Interviewer: The target is DNA-directed RNA polymerase subunit Rpo6 from Sulfolobus acidocaldarius.

Its sequence is: MTIDKINEIFKENWKNKLTKYEIARIISARALQLSMGALPLIDTSNLKSDDVISIAEEELKRGVLPITIRRIYPNGQVELISVRKIENR

The starting minibinder is: SKYEERFARKLLKFLLTILRRLLNGTSSIARRRRIKRVARAILRRARKFASTPEDFRLIRQIRELLNQ

Predicted structure:
Amino acid sequence: MTIDKINEIFKENWKNKLTKYEIARIISARALQLSMGALPLIDTSNLKSDDVISIAEEELKRGVLPITIRRIYPNGQVELISVRKIENR
Amino acid sequence: SKYEERFARKLLKFLLTILRRLLNGTSSIARRRRIKRVARAILRRARKFASTPEDFRLIRQIRELLNQ
Repeated sequence: MTIDKINEIFKENWKNKLTKYEIARIISARALQLSMGALPLIDTSNLKSDDVISIAEEELKRGVLPITIRRIYPNGQVELISVRKIENR
Repeated sequence: SKYEERFARKLLKFLLTILRRLLNGTSSIARRRRIKRVARAILRRARKFASTPEDFRLIRQIRELLNQ
């Protein structure tokens, strides 16, 4: 299987999705911001857990995070992805 | 797999970089403790996928920052 074919399979598989690494990095970065005093972008009064990791997870799930990430494909190509525009958060 | 290897190393590098930045910019004992608590949670998750000598060197560097 060639690198170009591998790249095509990867692109199709993750179209409109975030990988486990991307999700973990987004949640980690946001939880650290919240720990430093950043204000939540959601109403936290009804959450089951109020720790910053749980808040970051819910912010990502609701699609309110104004974050752009860099996705590096198997062939080295880089794409900028707006986290708000991903449907399967 | 090669993707999973890159996952752990990339997350550890990110954590080390951001932890250095945050702790260098924060003198408050309370804020530093909150930052470190979250960083430890992240490290605990990331180290499960560590496999190379570079991964373990990154983990050691992160632990050194957490113990300052």

Every structure and binding outcome here comes from computation, not from experiment.

The first candidate is F14N, in the binder's first helix, where the phenylalanine rests against target R25 and A29. What happens?

Designer: The modelled interface deteriorates, and no reliable bound arrangement emerges. A small, polar asparagine probably cannot cover the surface that the ring does.

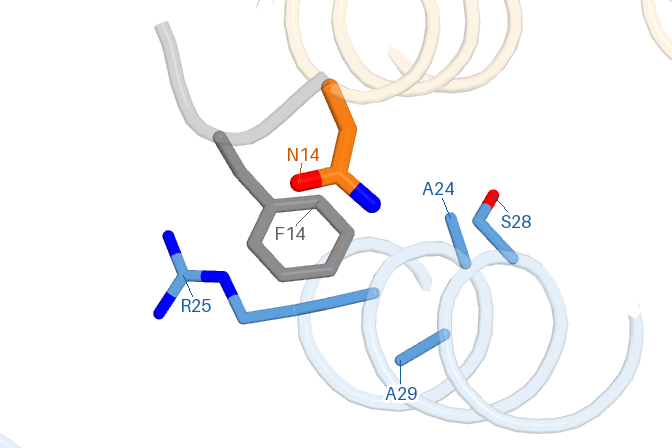
Binder edit F14N, with the old side chain gray, the new one orange, and target A24, R25, S28 and A29 blue. These views use one predicted model apiece and draw its polar contacts as dashes; the description keeps to bonds found in a majority of the models.

Interviewer: Further along that helix, binder L22 touches target L32 and M36. What about L22I?

Designer: It brings a large predicted gain and is carried forward. Isoleucine keeps both partners. Binder L19 now meets target L32 and binder I42 reaches target I53, while binder I18 and V38 lose target L32 and binder F14 loses target A29. Branching nearer the backbone may shift how both helices sit on this hydrophobic patch.

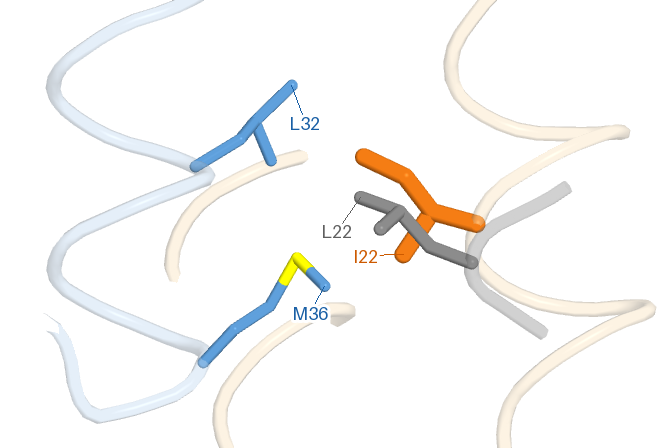
Binder edit L22I beside target L32 and M36.

Interviewer: Binder K10 lies against target Y21. How does K10W compare with the best design so far?

Designer: It is predicted to destabilize the complex greatly. The binder's placement becomes uncertain, perhaps because a rigid indole cannot fit where a flexible lysine does.

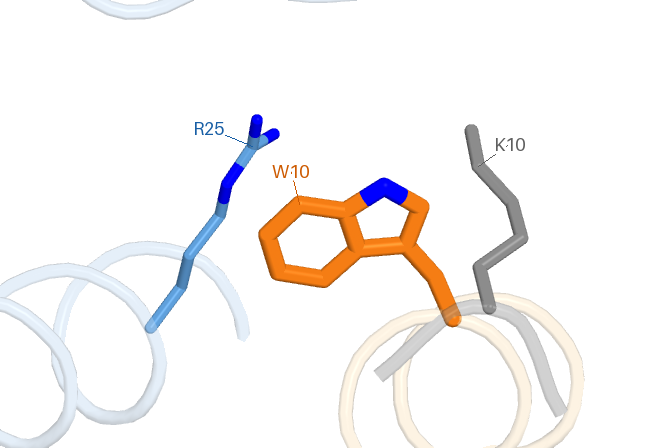
Binder edit K10W near target R25, with the old binder laid onto the new pose.

Interviewer: Next come F7W, I22Y, R34S and I35L together. Binder F7 touches target K20, Y21 and A24, and binder I22 touches target L32 and M36. In the second helix, binder R34 leans on target S35 and hydrogen-bonds to its backbone, while binder I35 meets target M36. How does the set fare?

Designer: It is a large predicted loss, with no dependable pose. Bigger rings could crowd the interface, and serine may be too short for arginine's hydrogen bond, but no single edit can be blamed.

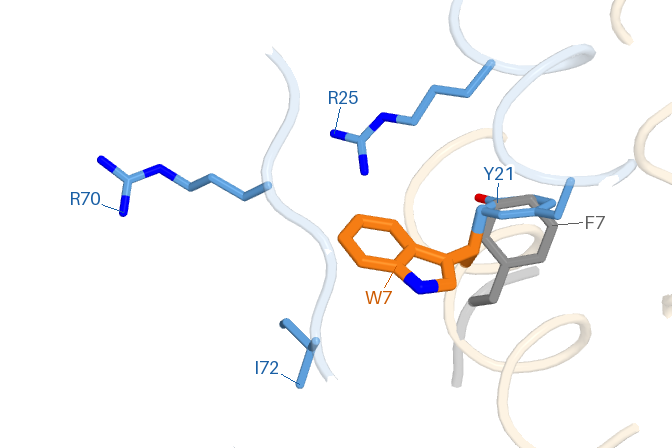
Binder edit F7W near target Y21, R25, R70 and I72, with the old binder laid onto the new pose.

Interviewer: In the best design so far, binder F14 rests on target R25. What does F14Y do?

Designer: It is expected to reduce affinity sharply. Tyrosine still touches target R25, and binder Y3 gains target K20. However, binder L11 leaves target Y21, and binder R45 loses its salt bridge to target E57. Accommodating the hydroxyl may nudge the whole binder.

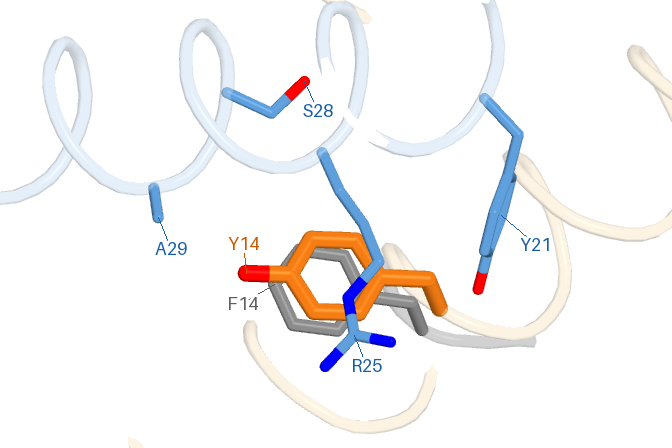
Binder edit F14Y among target Y21, R25, S28 and A29.

Interviewer: And F14Q, replacing the same ring on target R25?

Designer: The modelled interface deteriorates badly, leaving no trustworthy contacts to read. As with asparagine, a neutral amide seems a poor substitute for the ring's flat, nonpolar face.

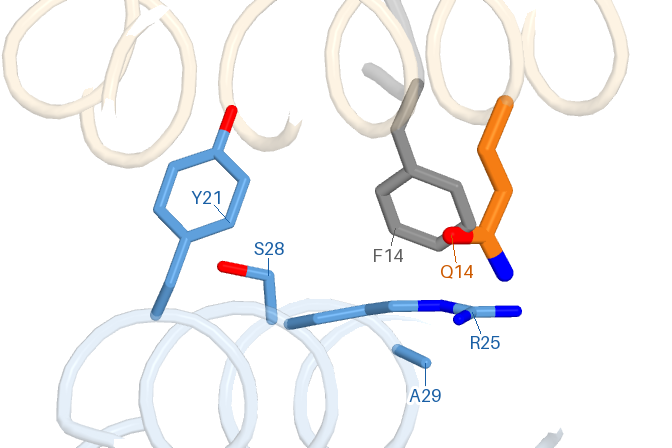
Binder edit F14Q among target Y21, R25, S28 and A29.

Interviewer: Binder L15, in the first helix, only grazes target S28. What follows from L15N?

Designer: A large predicted loss, and the binder finds no convincing position. So faint a contact does not explain it. Leucine may support the binder's own fold, and asparagine is generally poor in helices.

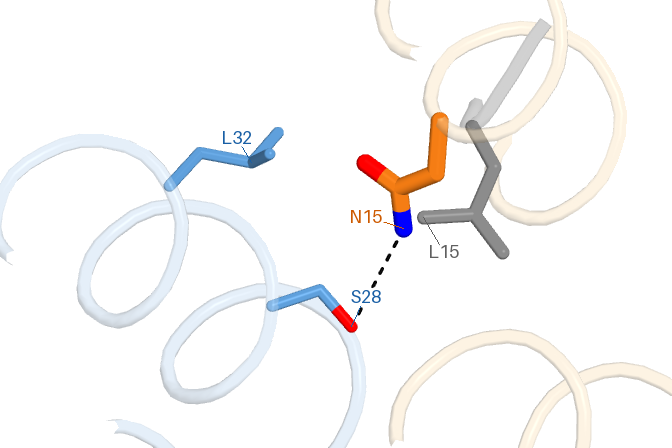
Binder edit L15N beside target S28 and L32.

Interviewer: Binder A39, in the second helix, just brushes target L32. What about A39T?

Designer: It is predicted to destabilize the complex severely, and the docking is uncertain. Threonine's branched side chain might need more room than this site offers, or weaken the helix.

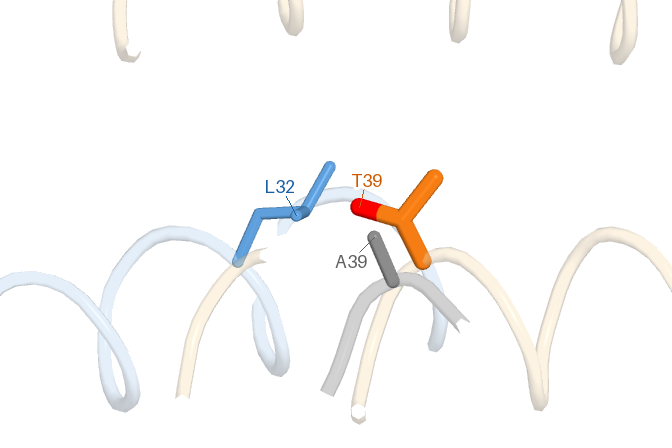
Binder edit A39T beside target L32.

Interviewer: Binder F7 covers target K20, Y21 and A24. How does F7Q fare?

Designer: The modelled interface improves slightly, so F7Q joins L22I in the best design so far. Glutamine keeps only target Y21. Binder E4 and F49 also pick up that tyrosine as binder K10 and L11 leave it, and L11 gains target R25. A slimmer side chain may let neighbors settle differently, offsetting the lost ring.

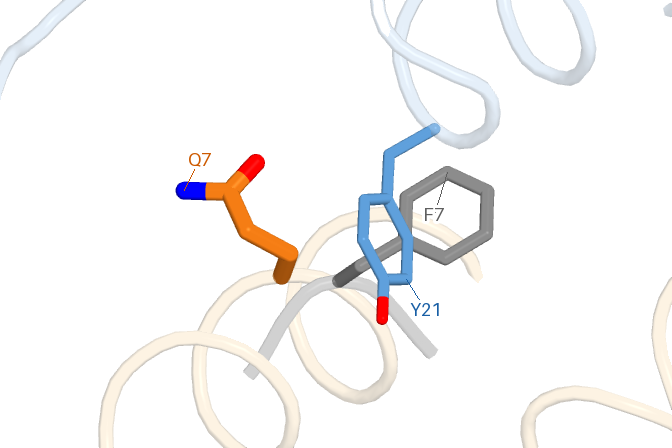
Binder edit F7Q beside target Y21, with the old binder laid onto the new pose.

Interviewer: Binder I35 sits against target M36. What happens with I35T?

Designer: That is expected to reduce affinity greatly, and no clear binding mode remains. With these neighbors, a smaller, more polar side chain may give the methionine too little support.

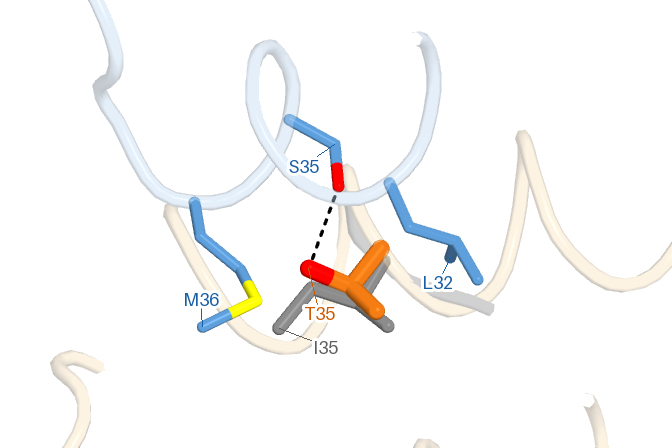
Binder edit I35T near target L32, S35 and M36.

Interviewer: Binder T26, in the loop, has no consistent contact with the target. And T26I?

Designer: The modelled interface is about as good as before, and the edit is not kept. Isoleucine skims target M36, while binder Y3 loses target P74. The new contact is probably too marginal to matter.

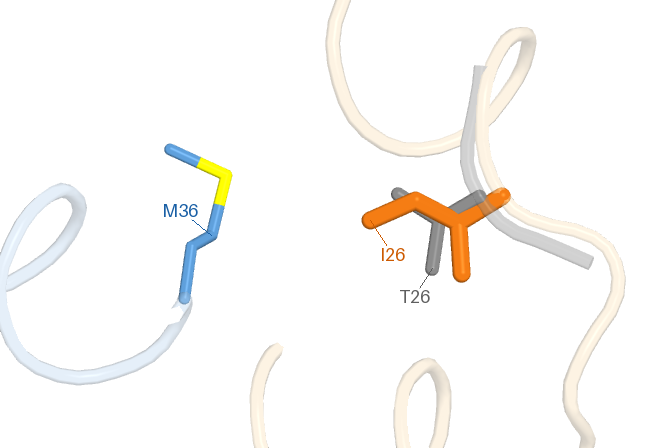
Binder edit T26I near target M36.

Interviewer: Another candidate combines K10E, I22A, R34Y and I35T. Binder K10 now grazes target I72, and binder R34 grazes target S35. Binder I22 touches target L32 and M36, and binder I35 shares that methionine. What is the result?

Designer: A slight predicted gain, and all four edits are carried forward. Binder E10 has no steady partner, and binder A22 keeps target M36. Binder Y34 lies against target S35, to which binder T35 hydrogen-bonds. Binder I18 gains target S28, A29 and L32, while binder I42 loses target I53.

Alanine may let the first helix move closer, though no edit can be credited individually. I35T alone is a large predicted loss, so its effect appears to depend on the accompanying edits.

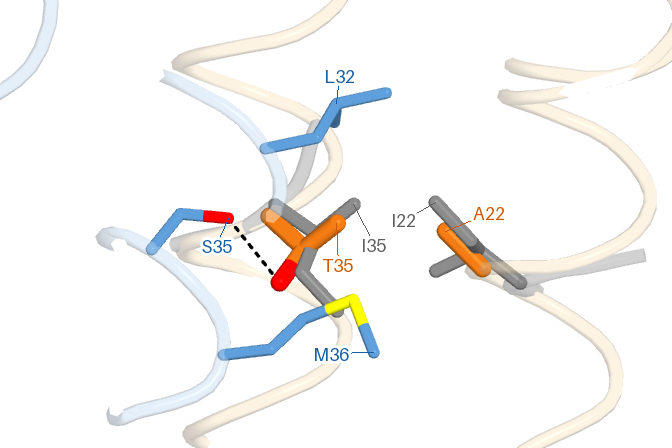
Binder edits I35T and I22A near target L32, S35 and M36.

Interviewer: What about Q7H, A8Q, Y34W and I42F together? Binder Q7 touches target Y21, which binder A8 only brushes. Binder Y34 rests on target S35, and binder I42 on target S28 and L32.

Designer: They are predicted to destabilize the complex strongly, with no credible pose. The set adds bulk to both helices, so crowding is plausible, but the individual effects cannot be separated.

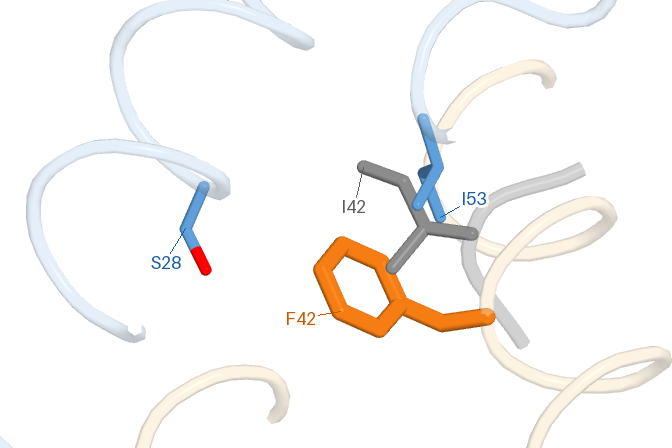
Binder edit I42F near target S28 and I53, with the old binder laid onto the new pose.

Interviewer: Binder F14 again touches both target R25 and A29 in the best design so far. What does F14D give?

Designer: A slight predicted loss, so phenylalanine stays. Aspartate forms a salt bridge with target R25. Binder I42 regains target I53, and binder I18 loses target S28. The charge pairing may partly repay the lost packing, which neutral amides cannot do, although those edits sit in different backgrounds.

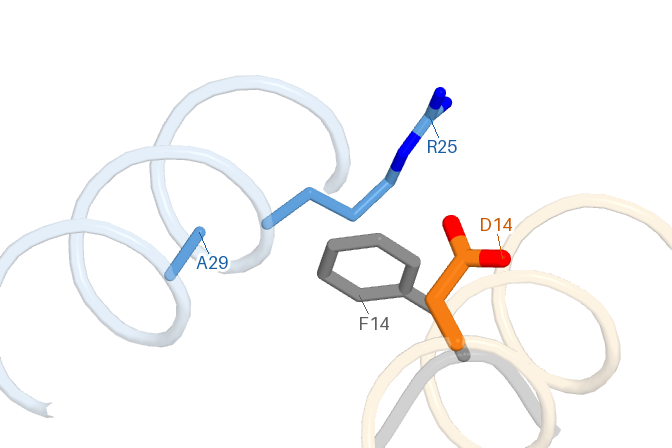
Binder edit F14D beside target R25 and A29.

Interviewer: Binder Y3, early in the first helix, touches target F10. How does Y3E compare?

Designer: It is expected to reduce affinity and is not kept. Glutamate still meets target F10. Binder R6 gains a hydrogen bond to the backbone of target I72, binder Q7 reaches target W14, and binder A22 reaches target L32, while binder E4 loses target Y21. These contacts do not readily explain the result, though a ring may suit the target's phenylalanine better than a charge does.

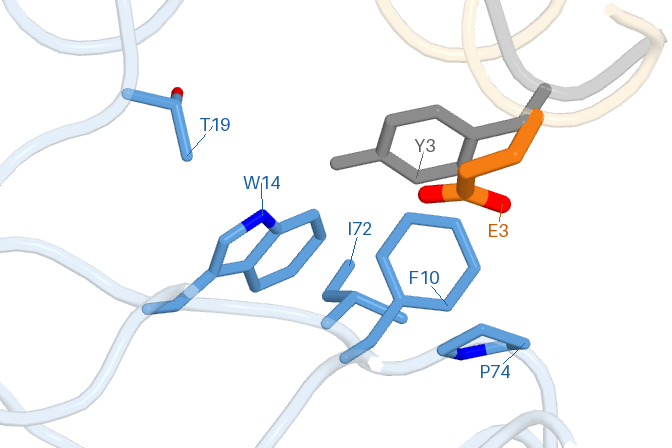
Binder edit Y3E among target F10, W14, T19, I72 and P74.

Interviewer: Which design ranks best overall?

Designer: The one carrying F7Q, K10E, L22A, R34Y and I35T relative to the start. Its interface is confidently modelled, and the combination is expected to enhance affinity greatly.

Its sequence is: SKYEERQARELLKFLLTILRRALNGTSSIARRRYTKRVARAILRRARKFASTPEDFRLIRQIRELLNQ

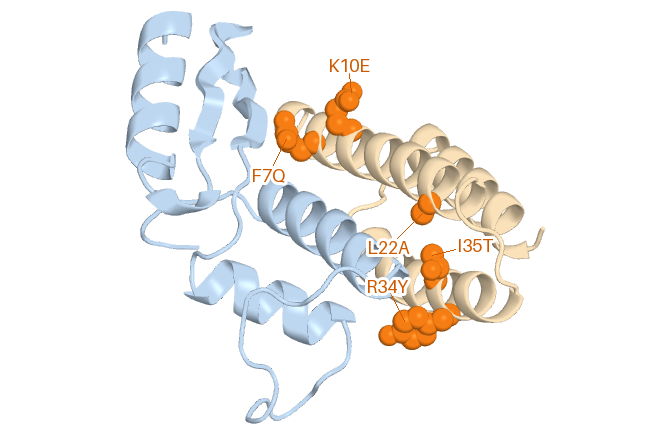
The whole final complex, with the target pale blue, the binder pale orange, and side chains that differ from the start as orange spheres.

Interviewer: What does this target want from a binder?

Designer: The predictions favor nonpolar cover along the target helix from A24 to M36. Binder L11, F14, I18, L19 and A22 supply it from one helix, and V38 and I42 from the other. Phenylalanine is the preferred residue tried at binder position 14. At 22, isoleucine outranks leucine, and alanine serves in combination.

At one end, they favor binder Y3 against target F10, with binder E4, Q7 and F49 around target Y21. At the other, target S35 takes hydrogen bonds from binder R31 and T35 and packing from binder Y34. Binder R45 adds a positive charge opposite target E57.

They disfavor neutral amides or tyrosine at binder position 14, glutamate at 3, tryptophan at 10, and the sets that add several larger rings. Threonine at 35 is favored only with its companion edits. Binder L15 and A39 are best left alone, however lightly they touch the target.